A tyrosine on a loop marked one edge of this binding site, beside a stretch of helical surface that was hydrophobic in the middle and bordered by glutamates and lysines. The target was an archaeal HEPN domain-containing protein, possibly just one domain of it, and the binder was a helical miniprotein of 68 residues. Nothing was measured: every structure and outcome here came from prediction.

Target sequence: MFTKEDVEILAYQRYTSGEDYDKSVWYLAELVVKILKNAKNGYDIKPLETDNLVLLLNENVNGELIEPTQDEIKELAKVIYYEHPEKSKLHFFIAEKQLLLEEIKRVIKENSINQ

Starting binder: SVEELIEELEEMVRSSGIPSEMVANLLKIFALRAIRASKNNGGEITEEDARELKEEFRFFLRVLKRMQ

The binder faced the target mainly with its second and third helices. Mutations were always in the binder, and each step was built on and compared with the current lead, initially the starting design.

The first step combined R33Q and E52Q. Arg33 had formed a salt bridge with target Glu96, close to the like-charged Lys97, and Glu52 one with target Lys4. It would seem that the pair left predicted affinity about where it was, and neither was kept. Gln33 hydrogen-bonded to target Glu96 and Lys97, and Gln52 to Lys4, so neutral polar contacts could apparently stand in for these ion pairs.

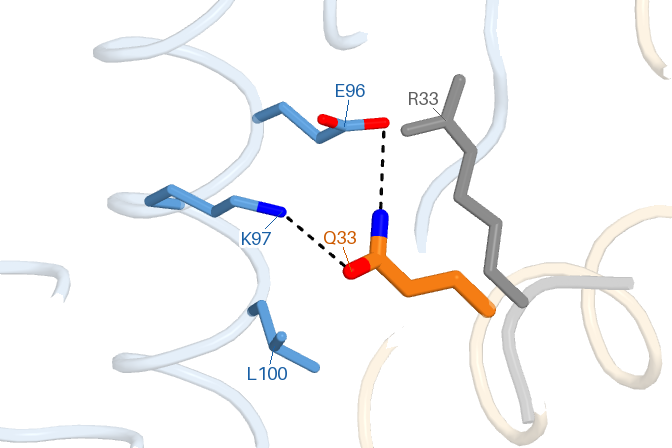
R33Q beside target Glu96, Lys97 and Leu100, with the old side chain gray, the new one orange and target residues blue. Only one of the repeated predictions is pictured each time, with dashes for its possible hydrogen bonds; some don't hold up in repeat predictions, and the text doesn't count them.

Next came E56F and F59N. Glu56 had lain against target Phe93 and paired with Lys97, while Phe59 rested on target Glu83, Pro85 and Phe93. The likely effect was much weaker predicted binding. The variant could not be placed reliably, but trading away both a salt bridge and an aromatic contact was a plausible cause.

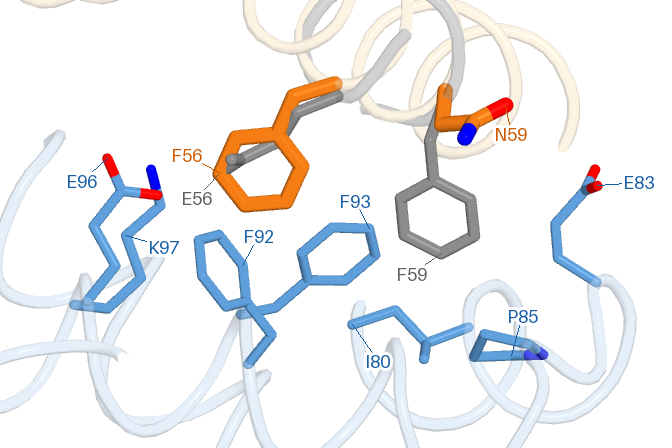
E56F and F59N overlaid on the earlier pose, near target Glu83, Pro85, Phe93 and Lys97.

E3R and A37L changed positions in the first and second helices that had no steady contact with the target. According to the structural model, they increased binding, and this variant became the current lead. Arg3 still made no lasting contact and Leu37 only grazed target Lys4, so the interface offered little explanation.

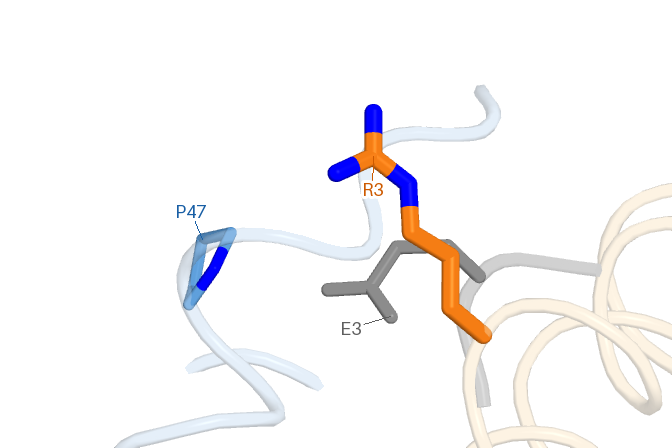
E3R, shown with target Pro47.

The fourth step altered the third helix with E55K, F60L, V63I and R66H. Glu55 and Arg66 had paired with target Lys89 and Glu83. Phe60 had touched target Leu28, Val32, Phe93 and Lys97, and Val63 target Val79 and Ile80. Predicted affinity appeared to fall sharply, with no dependable pose, and the variant was dropped. Placing a lysine opposite a lysine while reshaping the hydrophobic center may have been too much.

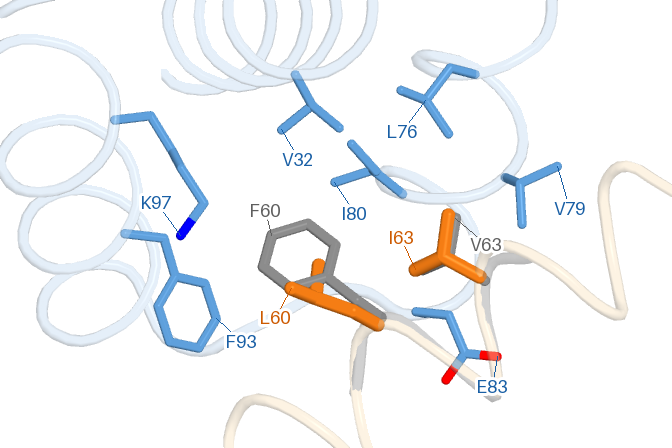
F60L and V63I overlaid on the earlier pose, with target Val32, Val79, Ile80 and Phe93.

R33F and M67L replaced the arginine paired with target Glu96 and the methionine lying across target Glu75, Leu76 and Val79. The expected effect was weaker binding, so the lead stood. Phe33 met target Phe2 and Glu96, but its ring could not hydrogen-bond to the carboxylate, and the shorter Leu67 reached only Val79. Either change might have been responsible.

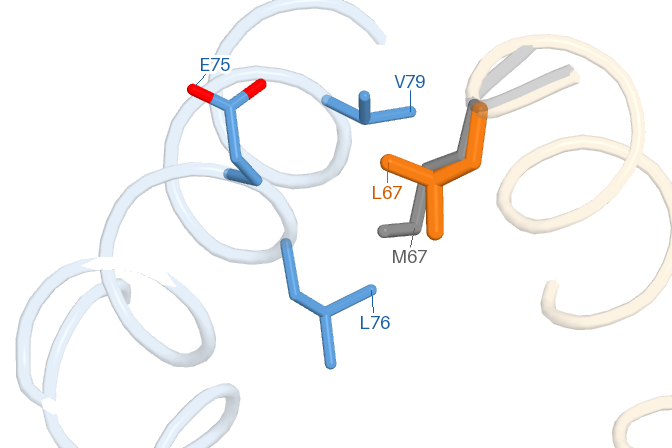
M67L beside target Glu75, Leu76 and Val79.

F30L and N40F involved marginal contacts, Phe30 brushing target Lys97 and Asn40 the target's first residues. In the model, they greatly decreased binding and were discarded. Phe40 settled against target Thr3, while binder Glu10 lost its hold on target Tyr43. These shifts hardly explained so large a drop, though Phe30 may have supported the binder's own fold.

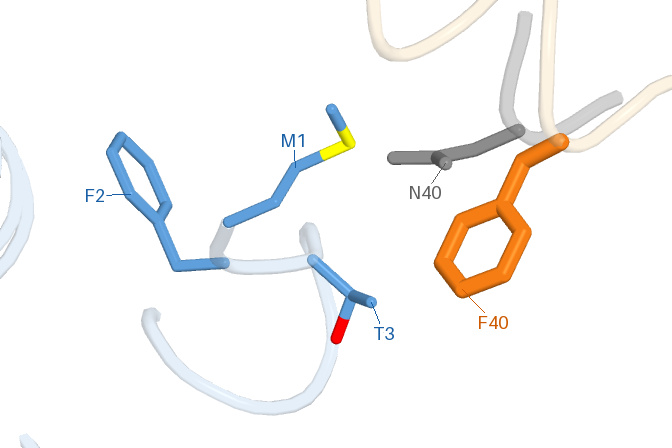
N40F beside target Met1, Phe2 and Thr3.

The seventh step brought E21D, A24W, N41S and R62H. Glu21 and Ala24 had only skimmed Asn41 and Tyr43 on the target's loop, the binder's own Asn41 had no steady partner, and Arg62 had paired with target Glu83. The set seemed to leave predicted affinity higher, and all four were carried forward. Trp24 now lay against the tyrosine, Asp21 against target Asn41, and His62 both touched and hydrogen-bonded to Glu83. Binder Asn25 also gained a hydrogen bond to target Asn41. A closer fit to the loop was an attractive explanation, although no mutation was isolated.

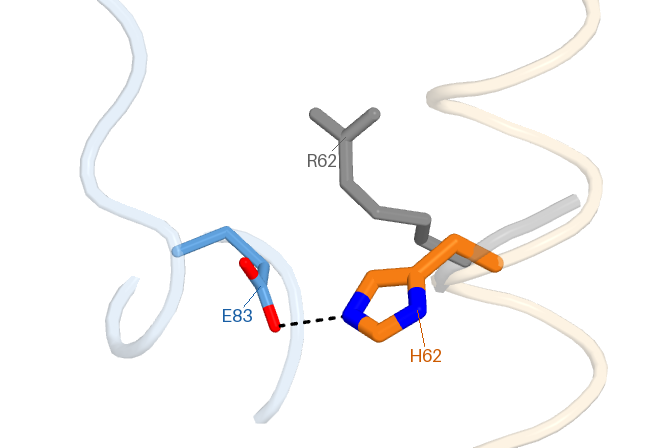
R62H beside target Glu83.

E10D, R36Q, F59Y and F60P followed. Glu10 had hydrogen-bonded to target Tyr43, Arg36 had bridged target Asp51 and Glu103, and the phenylalanines had shared target Phe93. The likely result was far weaker predicted binding, and the lead was retained. No trustworthy pose emerged. Proline, which lacks a backbone amide hydrogen, may have disrupted the third helix, compounding the loss of the arginine's charge.

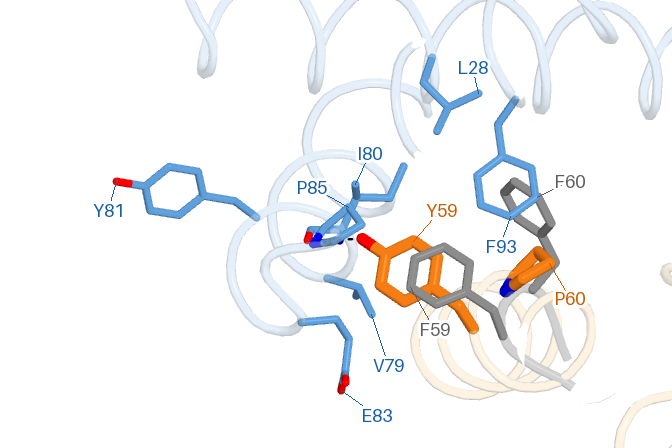
F59Y and F60P with target Leu28, Glu83, Pro85 and Phe93.

The ninth step tried D21E, N25D, V63I and M67P. Asp21 had touched target Asn41, and Asn25 had hydrogen-bonded to that residue and to the backbone of target Leu36. Val63 and Met67 had covered the patch around target Leu76. The model indicated a steep decrease in binding, and none was kept. Ile63 preserved the valine's contacts, but Glu21 and Asp25 only skimmed the target and Pro67 let go. Aspartate cannot donate a hydrogen bond as asparagine does, which may have contributed.

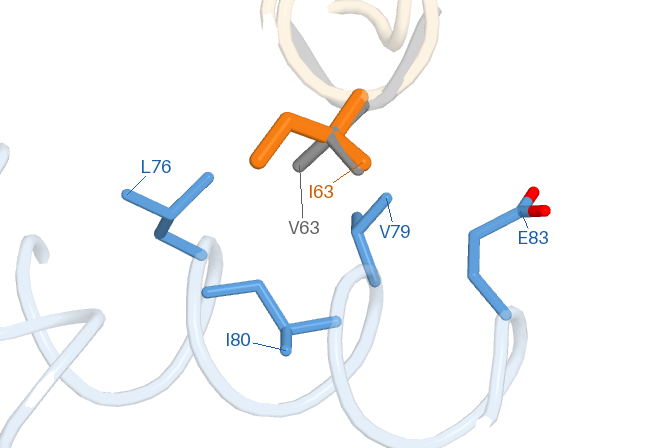
V63I among target Leu76, Val79, Ile80 and Glu83.

K28I came with N40A. Lys28 had hydrogen-bonded to the backbone of target Lys40 and Gly42 while lying along Tyr43, Leu48 and Leu56, whereas Asn40 had scarcely touched the target. Predicted affinity seemed lower, and the lead was unchanged. Ile28 retained only the tyrosine, and Ala40 had no steady contact. Lysine probably suited this spot because its long hydrocarbon stem ends in an amine able to reach backbone carbonyls.

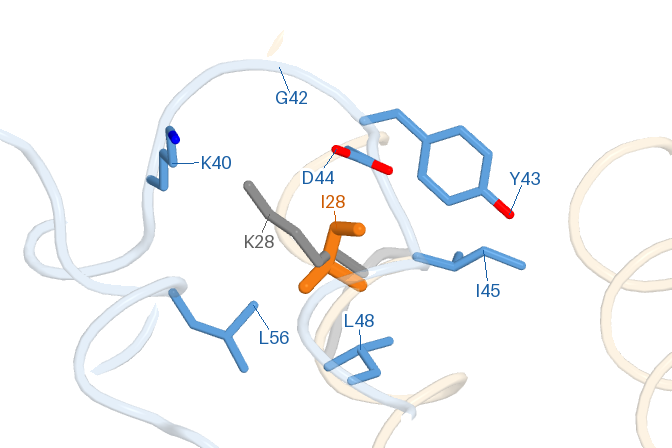
K28I with target Lys40, Gly42, Tyr43, Leu48 and Leu56.

M22F and V63I enlarged two hydrophobic residues, Met22 against target Leu36 and Val63 against target Leu76, Val79 and Ile80. The expected consequence was weaker binding, so both were set aside. The new side chains kept those partners and Ile63 added target Glu83, but binder Asp21 and Leu64 lost their contacts. The extra bulk may have nudged neighboring residues off the surface.

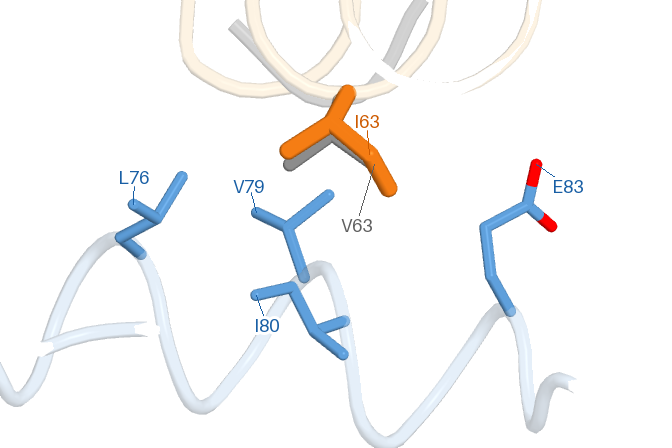
V63I, made together with M22F, beside target Leu76, Val79, Ile80 and Glu83.

The twelfth step combined L27Y, A31S, L32Q and F59L. Leu27 had touched target Tyr43, Leu32 target Leu48, and Ala31 had lightly brushed both, while Phe59 sat by target Pro85 and Phe93. According to the model, binding decreased greatly, leaving no reliable pose and no change of lead. Polar groups facing a hydrophobic patch, along with the loss of the Phe59 ring, were reasonable suspects.

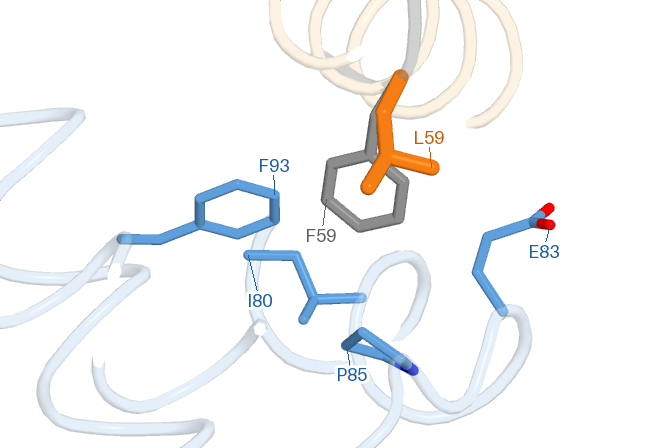
F59L overlaid on the earlier pose, with target Ile80, Glu83, Pro85 and Phe93.

Then came L27F, R33F, E55Y and F60L. Leu27 had rested on target Tyr43, Arg33 and Glu55 had paired with target Glu96 and Lys89, and Phe60 had spanned the target's hydrophobic center. It would seem that predicted affinity went down, and the variant was not adopted. Phe27 moved to target Ile45, Phe33 met target Phe2, Glu96 and Leu100, and Tyr55 lay against target Lys89 and Phe93. The added rings apparently did not offset the lost salt bridges and a Leu60 that hardly reached the target.

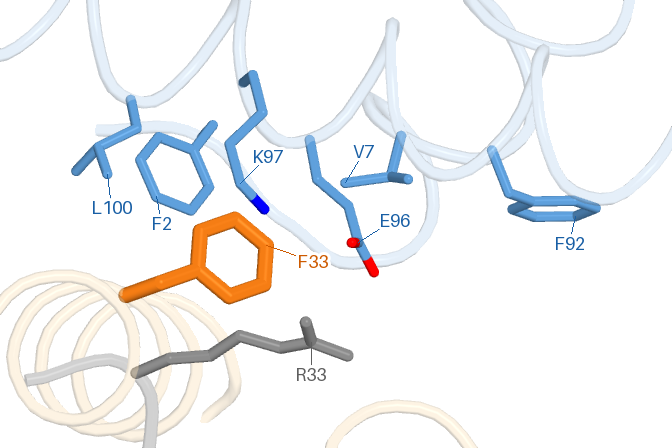
R33F with target Phe2, Glu96, Lys97 and Leu100.

F30L, E55P, E56I and L64P were made together. Phe30 had grazed target Lys97, Glu55 and Glu56 had paired with target Lys89 and Lys97, and Leu64 had touched target Leu36. The likely outcome was much weaker predicted binding, and the lead stayed. The pose was too uncertain to interpret, but two prolines could well have broken the third helix just as it lost its charged partners for those lysines.

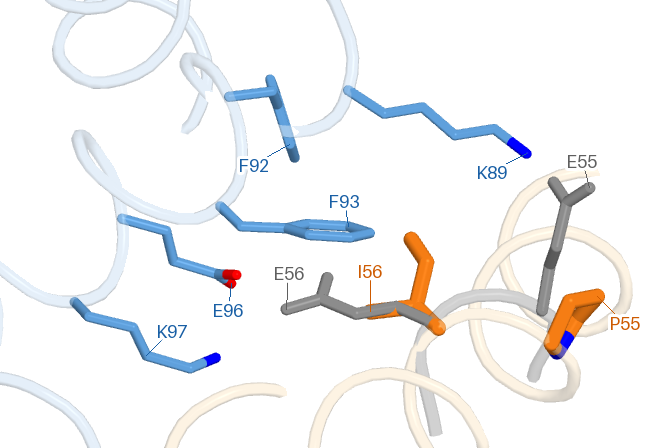
E56I and E55P overlaid on the earlier pose, near target Lys89, Phe93 and Lys97.

The fifteenth step introduced R33Y, R36W, N40H and F59I. The arginines had engaged target Glu96, Asp51 and Glu103, Asn40 had brushed target Met1 and Thr3, and Phe59 had touched target Glu83, Pro85 and Phe93. Modelled binding decreased sharply, and the set was dropped. Tyr33 still hydrogen-bonded to Glu96, Trp36 spread over target Met1, Phe2, Leu53 and Glu103, and His40 met Thr3, but Ile59 kept only Phe93. The new contacts probably could not replace both the charge pairing and the phenylalanine's reach.

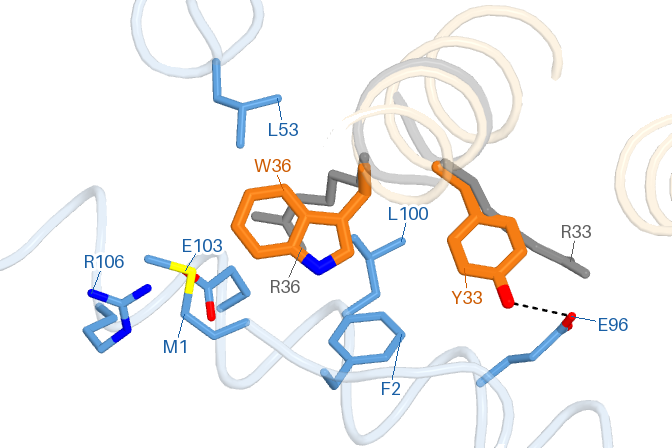
R36W and R33Y, with the old binder overlaid on the new pose, near target Met1, Phe2, Glu96 and Glu103.

F30D and F60E put acids in place of Phe30, at the fringe by target Lys97, and Phe60, against target Leu28, Val32, Phe93 and Lys97. Predicted affinity appeared far lower, so the lead held. Asp30 remained marginal, and Glu60 formed a salt bridge with Lys97 but gave up the hydrophobic contacts. An ion pair was presumably poor compensation for bringing a charge into that nonpolar hollow.

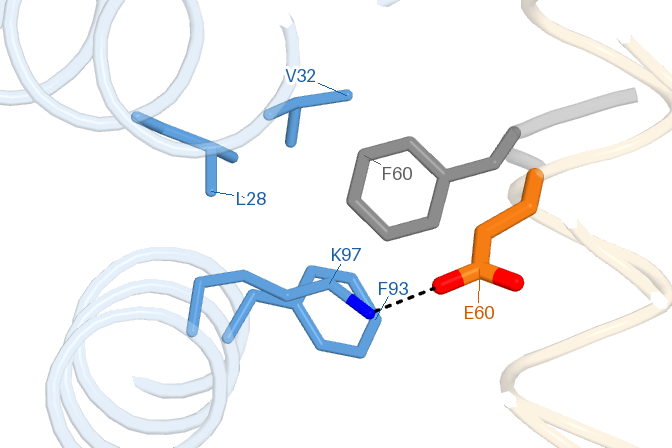
F60E among target Leu28, Val32, Phe93 and Lys97.

I6V, E10M, D21N and W24I all faced the target's loop. Ile6 had skimmed target Tyr43 and Ile45, Glu10 and Trp24 had held the tyrosine, and Asp21 had touched target Asn41. The expected effect was binding neither clearly stronger nor weaker, and the lead was retained. Met10 lost contact and Asn21 loosened, but Ile24 still met Tyr43, Val6 reached target Leu48, and binder Leu32 gained target Asp51, Leu53 and Leu56. Neither the Glu10 hydrogen bond nor the tryptophan seemed indispensable, perhaps because other packing compensated.

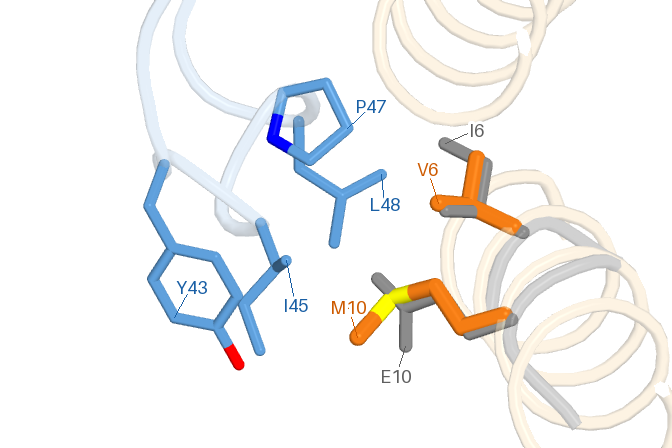
E10M and I6V with target Tyr43, Ile45, Pro47 and Leu48.

Another step combined I6W, N25S, L26V and V63Y. Ile6 and Leu26 had made only glancing contacts, Asn25 had hydrogen-bonded to target Leu36 and Asn41, and Val63 had sat among target Leu76, Val79 and Ile80. According to the model, binding decreased greatly, with no credible pose, and none was kept. Tyrosine may have been too large for the valine's niche, and serine too short for the asparagine's hydrogen bonds.

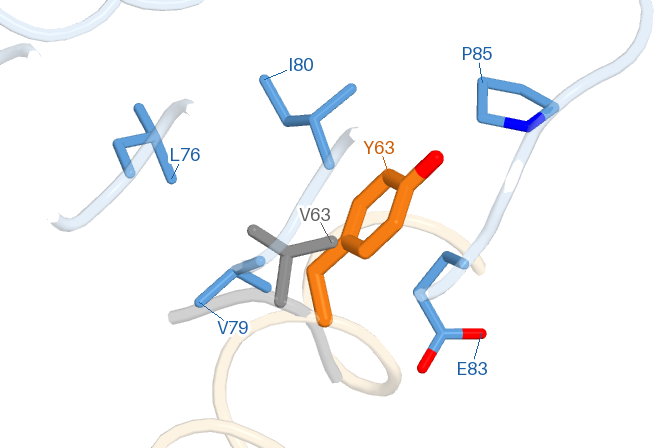
V63Y with target Leu76, Val79, Ile80, Glu83 and Pro85.

The best design was therefore the one from the seventh step, carrying E3R, E21D, A24W, A37L, N41S and R62H. Its interface was modelled with confidence, and its predicted binding was far better than that of the starting design.

Final binder: SVRELIEELEEMVRSSGIPSDMVWNLLKIFALRAIRLSKNSGGEITEEDARELKEEFRFFLHVLKRMQ

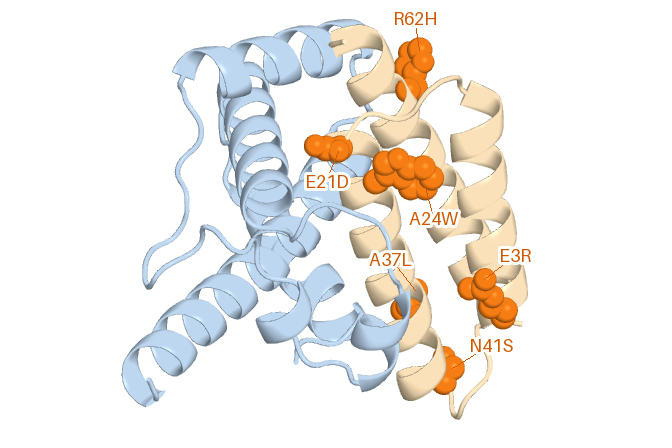
The final complex, with the target pale blue, the binder pale orange and side chains that differ from the start as orange spheres.

Since mutations always came in groups, the lessons for single positions remained inferences. The predictions favored a hydrophobic center on the binder's third helix: Phe59 against target Pro85 and Phe93, Phe60 against target Leu28 and Val32, and a small Val63 with a flexible Met67 around target Leu76. Every variant that changed one of these fared worse. At the target's loop, they favored Asn25 and Lys28 as hydrogen-bond donors to the backbone, with a nonpolar side chain at binder position 24 against target Tyr43.

Around the rim, the predictions favored complementary charges, with Arg36 facing target Asp51 and Glu103, and Glu55 and Glu56 facing target Lys89 and Lys97. Neutral polar residues appeared acceptable at binder positions 33, 52 and 62, opposite target Glu96, Lys4 and Glu83. They disfavored variants with prolines in the third helix, aromatic rings in place of the second helix's interface arginines, extra bulk at position 63, or polar groups in the hydrophobic center.